The starting design was a 115-residue nanobody set against a mostly helical face of its target, a lysozyme inhibitor LprI N-terminal domain-containing protein from Rhodanobacter sp. B04. All structures and binding effects here were model predictions, and experiments might tell a different story.

The target sequence: MIRIFLRLFLVLGSTQCLAQKADYELMPKKVLLQMTTVNVLIPQARSQQADFQSAIGEAMASRVASCELRHLEGTTTDSEARVLYFTWGAGQKREKEEVVAKFGNDDYTSAIAKYVDAVSDCLEETILLKKKLLEIAQASP

The starting nanobody: QVQLVESGGALVQPGGSLRLSCAASGFTFSIFLVRWYRQAPGKEREWVAGMLVFLGLTSYEDSVKGRFTISRDDARNTVYLQMNSLKPEDTAVYYCNVLSDDIYWGQGTQVTVSS

The predicted pose of the binder on its target:
């Protein structure tokens, strides 16, 4: 019992301790981006499904999140991913001035531009796919 | 019926300013993304600016950064493009674009920057 908890504590405790102080500085970029996407875009996509078939709406939200993660993984630096996480991905929106004070205006501006571009491209791609799927579903086999 | 109607295009001198408007009507679903595109004679339509509506976040094409500003008036359901320090190479038909349940385009408004 105690030896198992000590091993788990050394692994989990080190991660939790560092995460409590400055968790975003130790998190892998992929995790930062996944949490940023999930904490902001999935709630937004769900709130906008009220007038759609829920199954198609859930597939659309999942596709957007996956597309955005792939785009941001390929386009952002580690610093930019930390900016996005600090701004929204931790579950709280921070004001631009606070984020700029911590990371600088260049990293903030670049991170936001890359985020907007990824979301824009992925929303467009997913809307076009949804239209194609609805056309297929309406056609008899 | 969904409609996007652009207005505000004009002939202006270099260094001048214009404000384009895009009036949105007939939407039954939320608007996710608003964009401005432009098309110069003999060229392909190119992206100029975009806004994520939920977060109010904006992005701009490099040649217009610092000169153009995209904004939205929720009360009027209208999107704007403020264009300052206009140059002859900004001459184009400007199109409003909206992503909602589908992708919608306006009919365009002509901007001409000439002495």
């Amino acid at each position: 019992m105690i030896r198992i908890f000590l091993r788990l504590f050394l692994v989990l405790g080190s991660t939790q301790c560092l995460a409590q102080k400055a968790d975003y500085e130790l998190m892998p970029k992929k995790v930062l981006l996944q949490m940023t996407t999930v904490n902001v875009l999935i709630p937004q996509a769900r709130s906008q499904q009220a007038d759609f078939q829920s199954a198609i709406g859930e597939a659309m939200a999942s596709r957007v999140a996956s597309c955005e993660l792939r785009h941001l993984e390929g386009t952002t630096t580690d610093s930019e991913a930390r900016v996005l996480y600090f701004t929204w991905g931790a579950g709280q929106k921070r004001e631009k001035e606070e984020v700029v004070a911590k990371f600088g205006n260049d990293d903030y501006t670049s991170a936001i531009a890359k985020y907007v571009d990824a979301v824009s491209d992925c929303l467009e791609e997913t809307i076009l796919l949804k239209k194609k799927l609805l056309e297929i579903a309406q056609a008899s086999p | 019926q969904v409609q996007l109607v652009e207005s505000g295009g004009a002939l202006v001198q270099p260094g001048g300013s214009l404000r384009l408007s895009c009036a949105a009507s007939g939407f039954t679903f939320s608007i996710f993304l608003v964009r401005w595109y432009r098309q110069a004679p003999g060229k392909e339509r190119e992206w100029v600016a975009g806004m994520l509506v939920f977060l109010g976040l904006t992005s701009y094409e490099d040649s217009v950064k610092g000169r153009f500003t995209i904004s939205r008036d929720d009360a009027r359901n209208t999107v704007y493009l403020q264009m300052n320090s206009l140059k002859p190479e900004d001459t184009a038909v400007y199109y409003c674009n909206v992503l909602s349940d589908d992708i919608y385009w306006g009919q365009g408004t002509q901007v001409t920057v000439s002495s």

We number residues sequentially along each chain, without an antibody numbering scheme. In the binder's CDR1, F29 rested on target D51, F32 on Q48 and L123, and L33 on S120, while R35 formed a salt bridge with E124. In CDR2, L52, L55 and L57 covered a hydrophobic target patch of W88, I112, Y115, V116 and V119, and S59 hydrogen-bonded to target D117. In CDR3, L99 and I103 lay against target L123, E124, I127 and L128, and D102 paired with target K131.

## Variant 1: L57Y

Binder L57 sat against target W88, I112 and Y115. With tyrosine in its place, the modelled interaction got much weaker. No reliable pose emerged, so we can only infer that the ring was too bulky for the space leucine had filled.

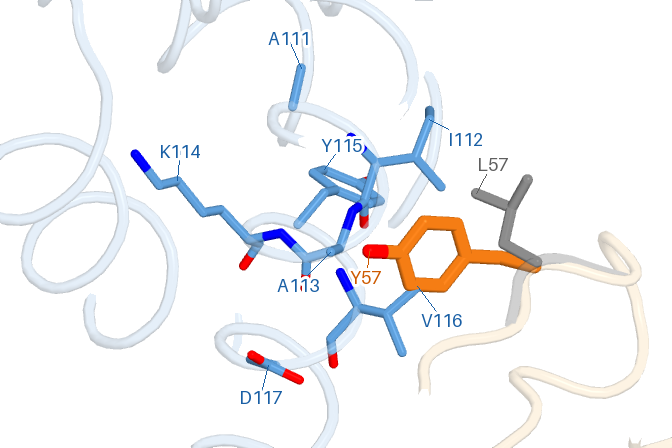
L57Y overlaid on the earlier pose near target I112, Y115 and V116, with the old side chain gray, the new one orange and target residues blue. Throughout, dashed lines are the polar contacts of just the one model drawn; the text follows the consensus of the predictions, so the two can differ.

## Variant 2: D102V

Valine replaced binder D102, the salt-bridge partner of target K131. This was predicted to destabilize the complex severely, and the binder could not be placed with confidence. Valine has no charge to offer a lysine, so the lost ion pair was the likely cause.

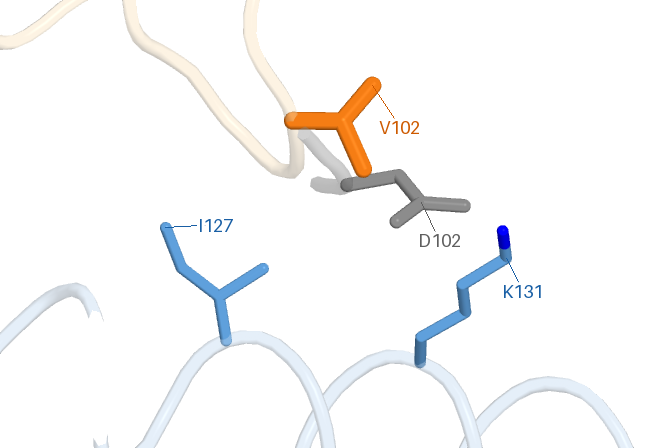
D102V beside target I127 and K131.

## Variant 3: R35L

Binder R35, which paired with target E124, became leucine. The modelled interface deteriorated sharply, leaving the pose uncertain. A shorter, nonpolar side chain probably left the glutamate without a partner.

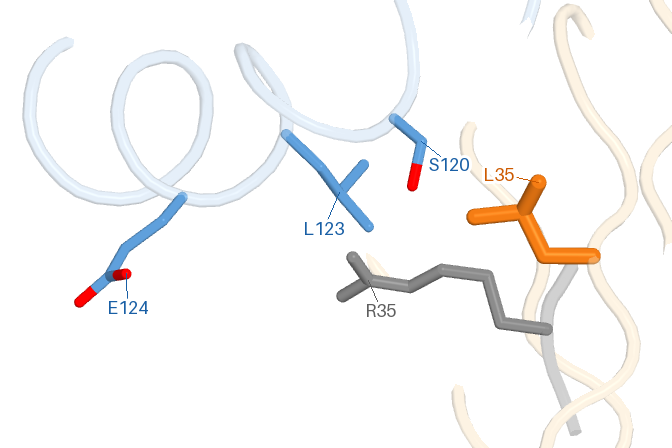
R35L with target S120, L123 and E124.

## Variant 4: L52N+D101N

Two binder residues became asparagine: L52, which lay on target Y115, V116 and V119, and D101, which only grazed I127 and K130. Together they made the modelled interaction far weaker, with no dependable pose. A polar amide on the hydrophobic patch was a plausible cause, although neither mutation was tested alone.

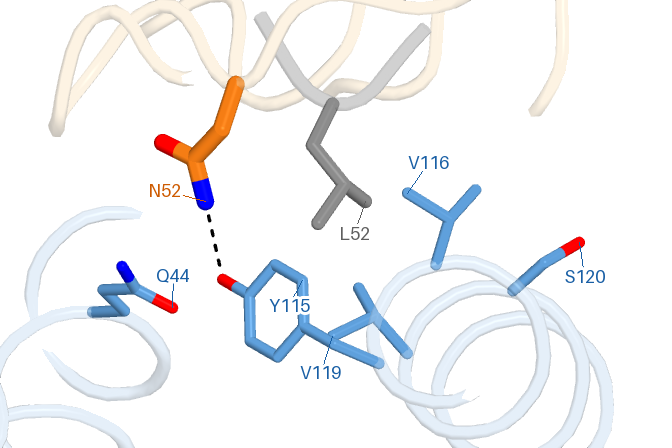
L52N near target Y115, V116 and V119.

## Variant 5: L52I

Here binder L52, on target Y115, V116 and V119, changed to its isomer isoleucine. The modelled interface improved, and this variant replaced the start as the working design. I52 touched the same target residues, so the contacts did not explain the gain. Branching closer to the backbone may have given a snugger fit while keeping the hydrophobic character.

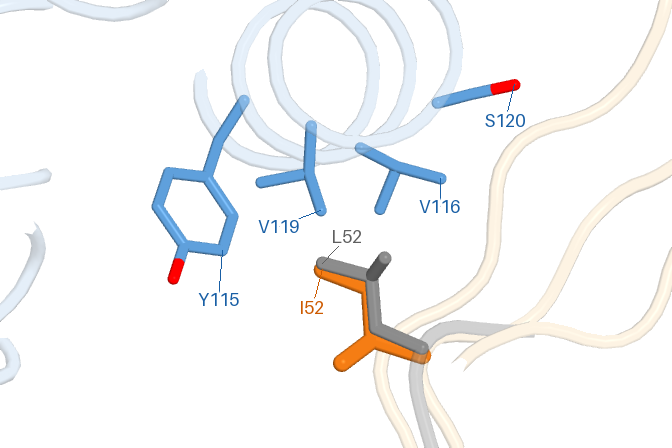
L52I among target Y115, V116, V119 and S120.

## Variant 6: F29S

The ring of binder F29 rested on D51, in a target loop. Exchanging it for serine was predicted to destabilize the complex relative to the working design. S29 made no lasting contact with the target, presumably because it was too short to reach the loop.

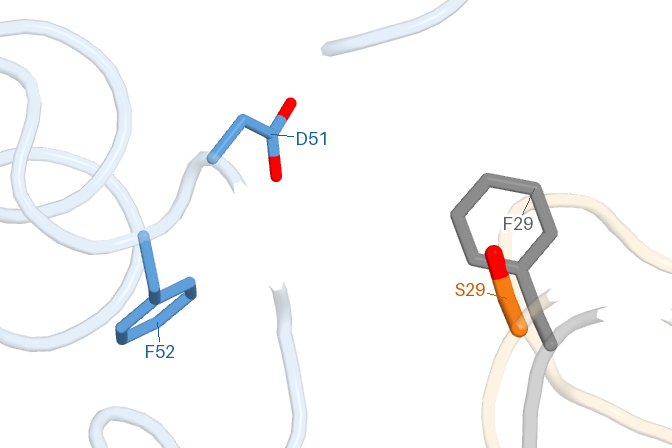
F29S beside target D51 and F52.

## Variant 7: R35Y

In the working design, binder R35 hydrogen-bonded to target S120 as well as pairing with E124. When it became tyrosine, the modelled interaction got much weaker and the pose was unresolved. Tyrosine can donate a hydrogen bond but, like leucine, is uncharged, which suggested that arginine's charge and flexible reach mattered here.

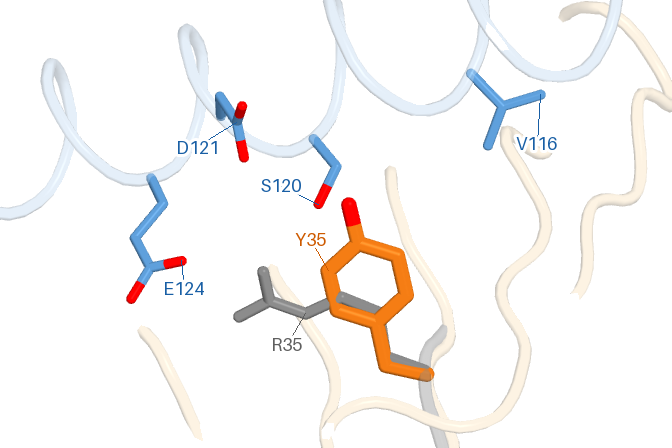
R35Y overlaid on the earlier pose, with target V116, S120, D121 and E124.

## Variant 8: G50L

Binder G50, which just brushed target V116, was changed to leucine. The modelled interface deteriorated badly. L50 did pack against V116, but binder S59 lost its contact with target A113. The added bulk may have nudged CDR2 out of position, so that a new contact cost more than it brought.

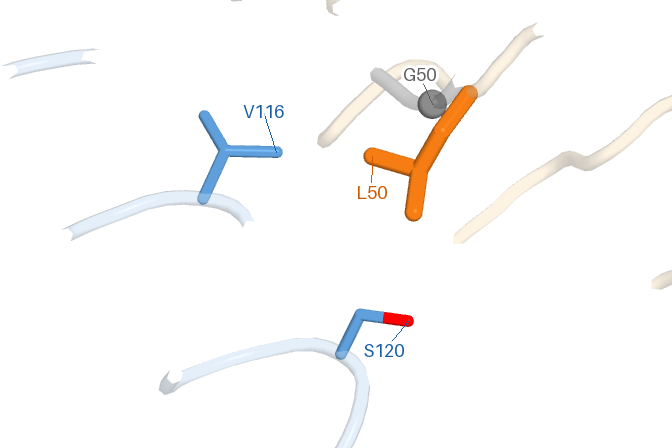
G50L with target V116 and S120.

## Variant 9: I52W

Tryptophan took over from binder I52 on target Y115, V116 and V119. The mutation was predicted to destabilize the complex greatly, and it yielded no trustworthy pose. A site that accommodated leucine and isoleucine probably lacked room for a rigid double ring.

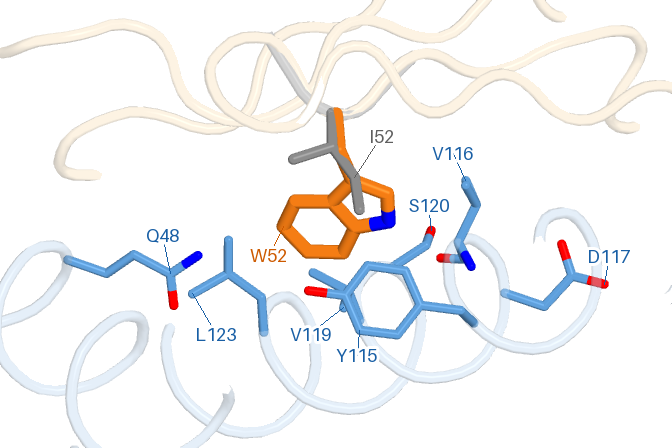
I52W overlaid on the earlier pose, near target Y115, V116 and V119.

## Variant 10: F32N+L33V

Two neighbours in CDR1 changed together. Binder F32 had leaned on target Q48 and L123, and L33 on V119 and S120. The modelled interaction got stronger, and both mutations joined the working design.

N32 kept the contacts with Q48 and L123 and added a hydrogen bond to the Q48 backbone. V33 touched only S120, which binder L99 now reached too. Smaller side chains may have let the surfaces settle closer, with the amide adding a polar link, but we cannot divide the credit between the mutations.

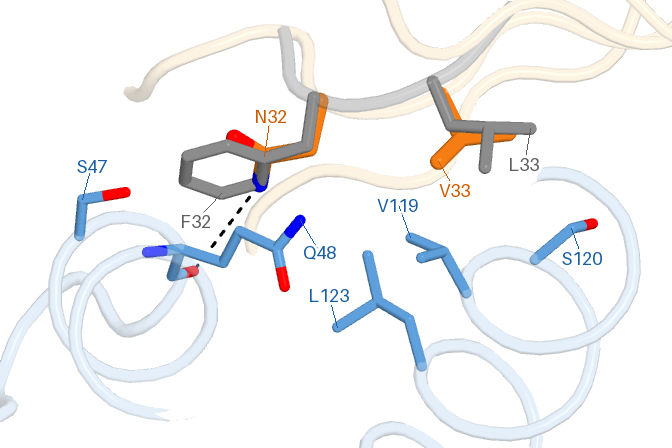
F32N+L33V with target Q48, V119, S120 and L123.

## Variant 11: T58Y+L99F

Binder T58 skimmed target I112, A113 and V116, while L99 nestled among S120, L123, E124 and I127. With aromatic rings at both positions, the modelled interface deteriorated severely, and no convincing pose remained. Crowding at the well-surrounded position 99 was one possibility, though the tyrosine could also have been responsible.

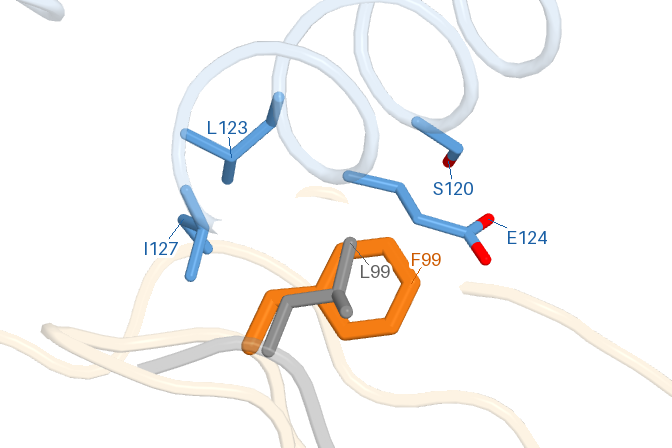
L99F among target S120, L123, E124 and I127.

## Variant 12: L55A

By this point binder L55 touched only target Y115. Trimming it to alanine left the modelled interaction about as strong as before, and the working design kept its leucine. A55 had no persistent target contact, which implied that the leucine's packing had contributed little.

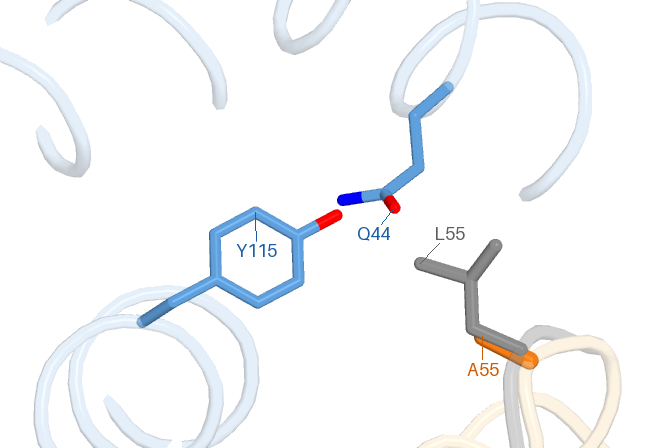
L55A near target Q44 and Y115.

## Variant 13: L99K+I103V

Both mutations fell in CDR3, where binder L99 contacted target S120, L123, E124 and I127, and I103 contacted E124, I127 and L128. The modelled interaction became far weaker, and the binder's placement was uncertain. Despite the nearby glutamate, a lysine charge may have sat poorly against L123 and I127, and the shorter valine may have given up packing as well.

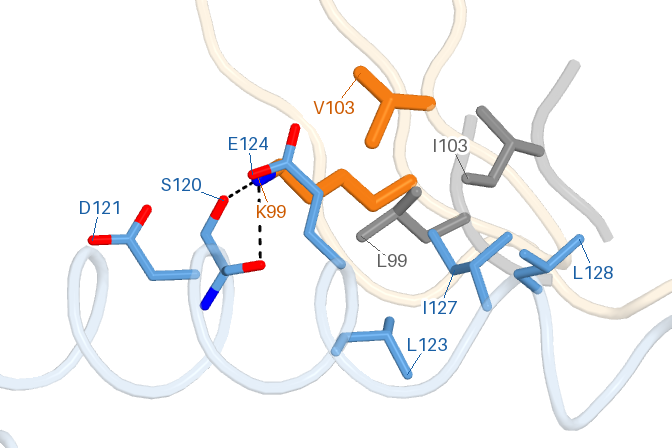
L99K+I103V with target S120, L123, E124, I127 and L128.

## Variant 14: L55N

Binder L55, still resting on target Y115, became asparagine. This was predicted to stabilize the complex, and it was carried into the working design.

N55 hydrogen-bonded to Y115. Elsewhere, binder F29 gained contact with target F52, and binder S30 formed hydrogen bonds with target D51, including through the backbone. Since alanine had made little difference, the benefit probably came from what the amide added, perhaps helped by the shift in CDR1.

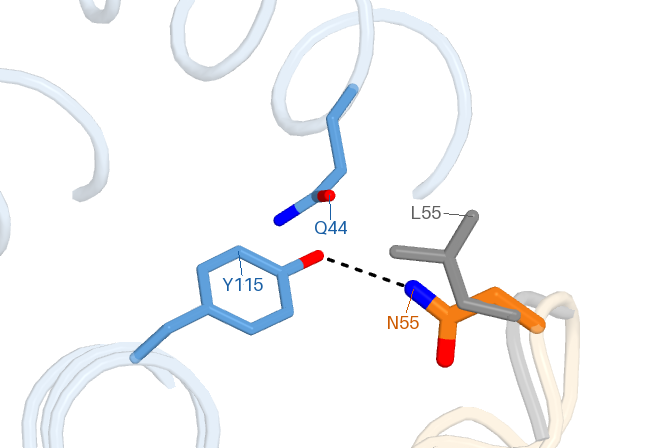
L55N near target Q44 and Y115.

## Variant 15: I52W

Tryptophan was tried at position 52 in the updated working design, where binder I52 still lay on target Y115, V116 and V119. Once more the modelled interface deteriorated sharply, with no reliable pose. The smaller residues now at 32 and 33 had apparently not made room for it.

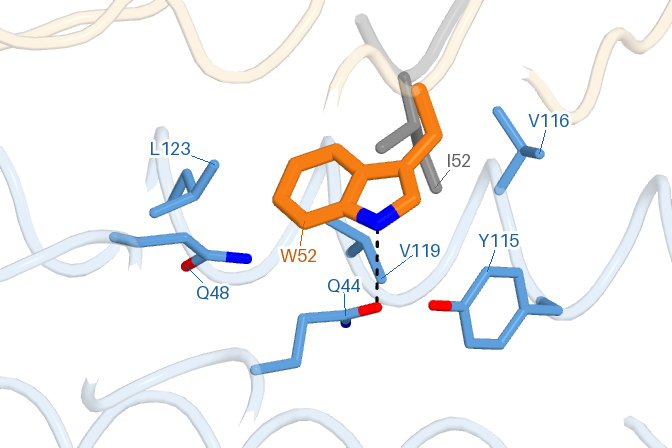
I52W with target Q44, Q48, Y115, V116 and V119.

## Variant 16: S59A+L99K

Binder S59 touched target A113 and V116 and hydrogen-bonded to D117, while L99 sat among S120, L123, E124 and I127. Changing them to alanine and lysine was predicted to destabilize the complex greatly.

A59 kept the packing but lost the hydrogen bond. K99 hydrogen-bonded to S120 and touched L123, but no longer E124 or I127. Binder R35 abandoned S120 and E124 for a salt bridge with D117, and binder D101 lost contact with target F52. New contacts from binder F29 to target L134 and from V33 to L123 did not compensate. The lysine may have displaced the like-charged arginine just as alanine freed D117 to receive it, so either mutation could have contributed.

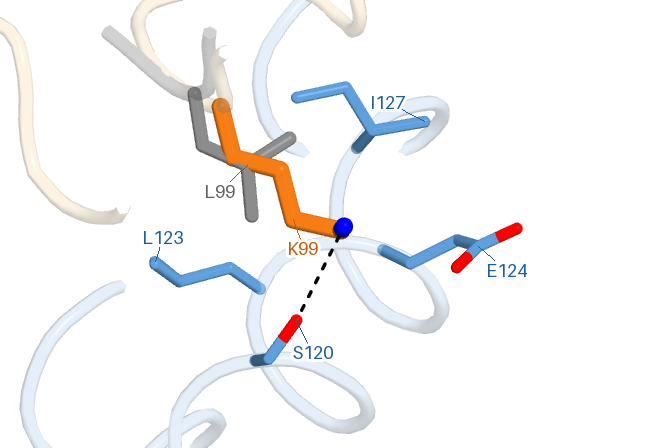
L99K among target S120, L123, E124 and I127.

## Variant 17: I52F+L57E

Binder I52 lay on target Y115, V116 and V119, and L57 on W88, I112 and Y115. With phenylalanine and glutamate in their places, the modelled interaction got weaker, and the working design stayed as it was.

F52 kept Y115 and V119 and reached Q44 and Q48, but lost V116. E57 retained the leucine's neighbours, while binder D101 lost a backbone hydrogen bond with target K130. The ring may have fitted less well, or the carboxylate may have been costly on a hydrophobic patch; the pair could not separate these effects.

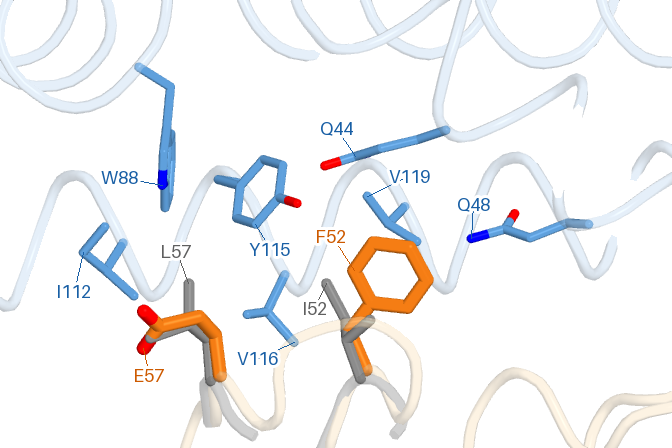
I52F+L57E with target Q44, Q48, W88, I112, Y115, V116 and V119.

## The final design

The best design carried F32N+L33V+L52I+L55N. Its modelled interaction was much stronger than that of the start, and its interface was predicted with confidence.

The final nanobody: QVQLVESGGALVQPGGSLRLSCAASGFTFSINVVRWYRQAPGKEREWVAGMIVFNGLTSYEDSVKGRFTISRDDARNTVYLQMNSLKPEDTAVYYCNVLSDDIYWGQGTQVTVSS

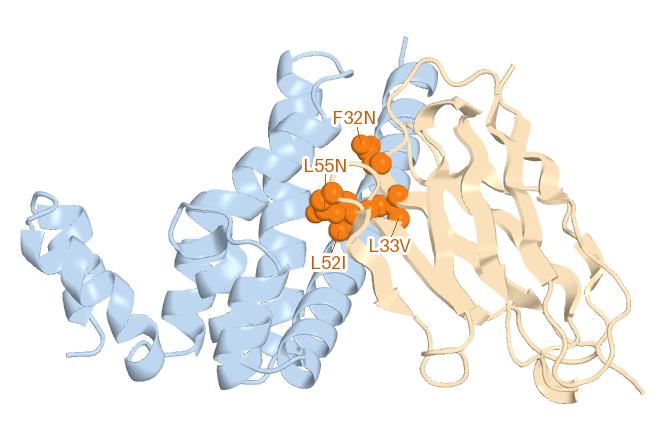
The whole final complex, with the target pale blue, the binder pale orange and the side chains that differ from the start as orange spheres.

So what did this target want from a binder? Along its helical face, the predictions favored medium-sized aliphatic side chains: binder I52 on target Y115, V116 and V119, L57 on W88, I112 and Y115, and L99 and I103 on the stretch from S120 to L128. The case for those last two rested on contacts and paired mutations. The predictions also favored keeping complementary charges, with binder R35 facing target E124 and D102 facing K131.

Around that core, they favored a large side chain at binder 29 to reach target D51 and F52, and an amide at 55 to hydrogen-bond with Y115. Binder S30 and S59 supplied hydrogen bonds to target D51 and D117. The smaller N32 and V33 were favored as a pair, although the N32 hydrogen bond did not persist in the final model.

The predictions argued against removing either salt bridge, adding bulk at G50, and placing tryptophan at 52 or tyrosine at 57. More tentatively, since these came in pairs, they disfavored polar or charged residues at 52, 57 and 99, and phenylalanine at 52 or 99. Overall, they favored side chains that matched the available space and the facing chemistry over those that simply offered more surface.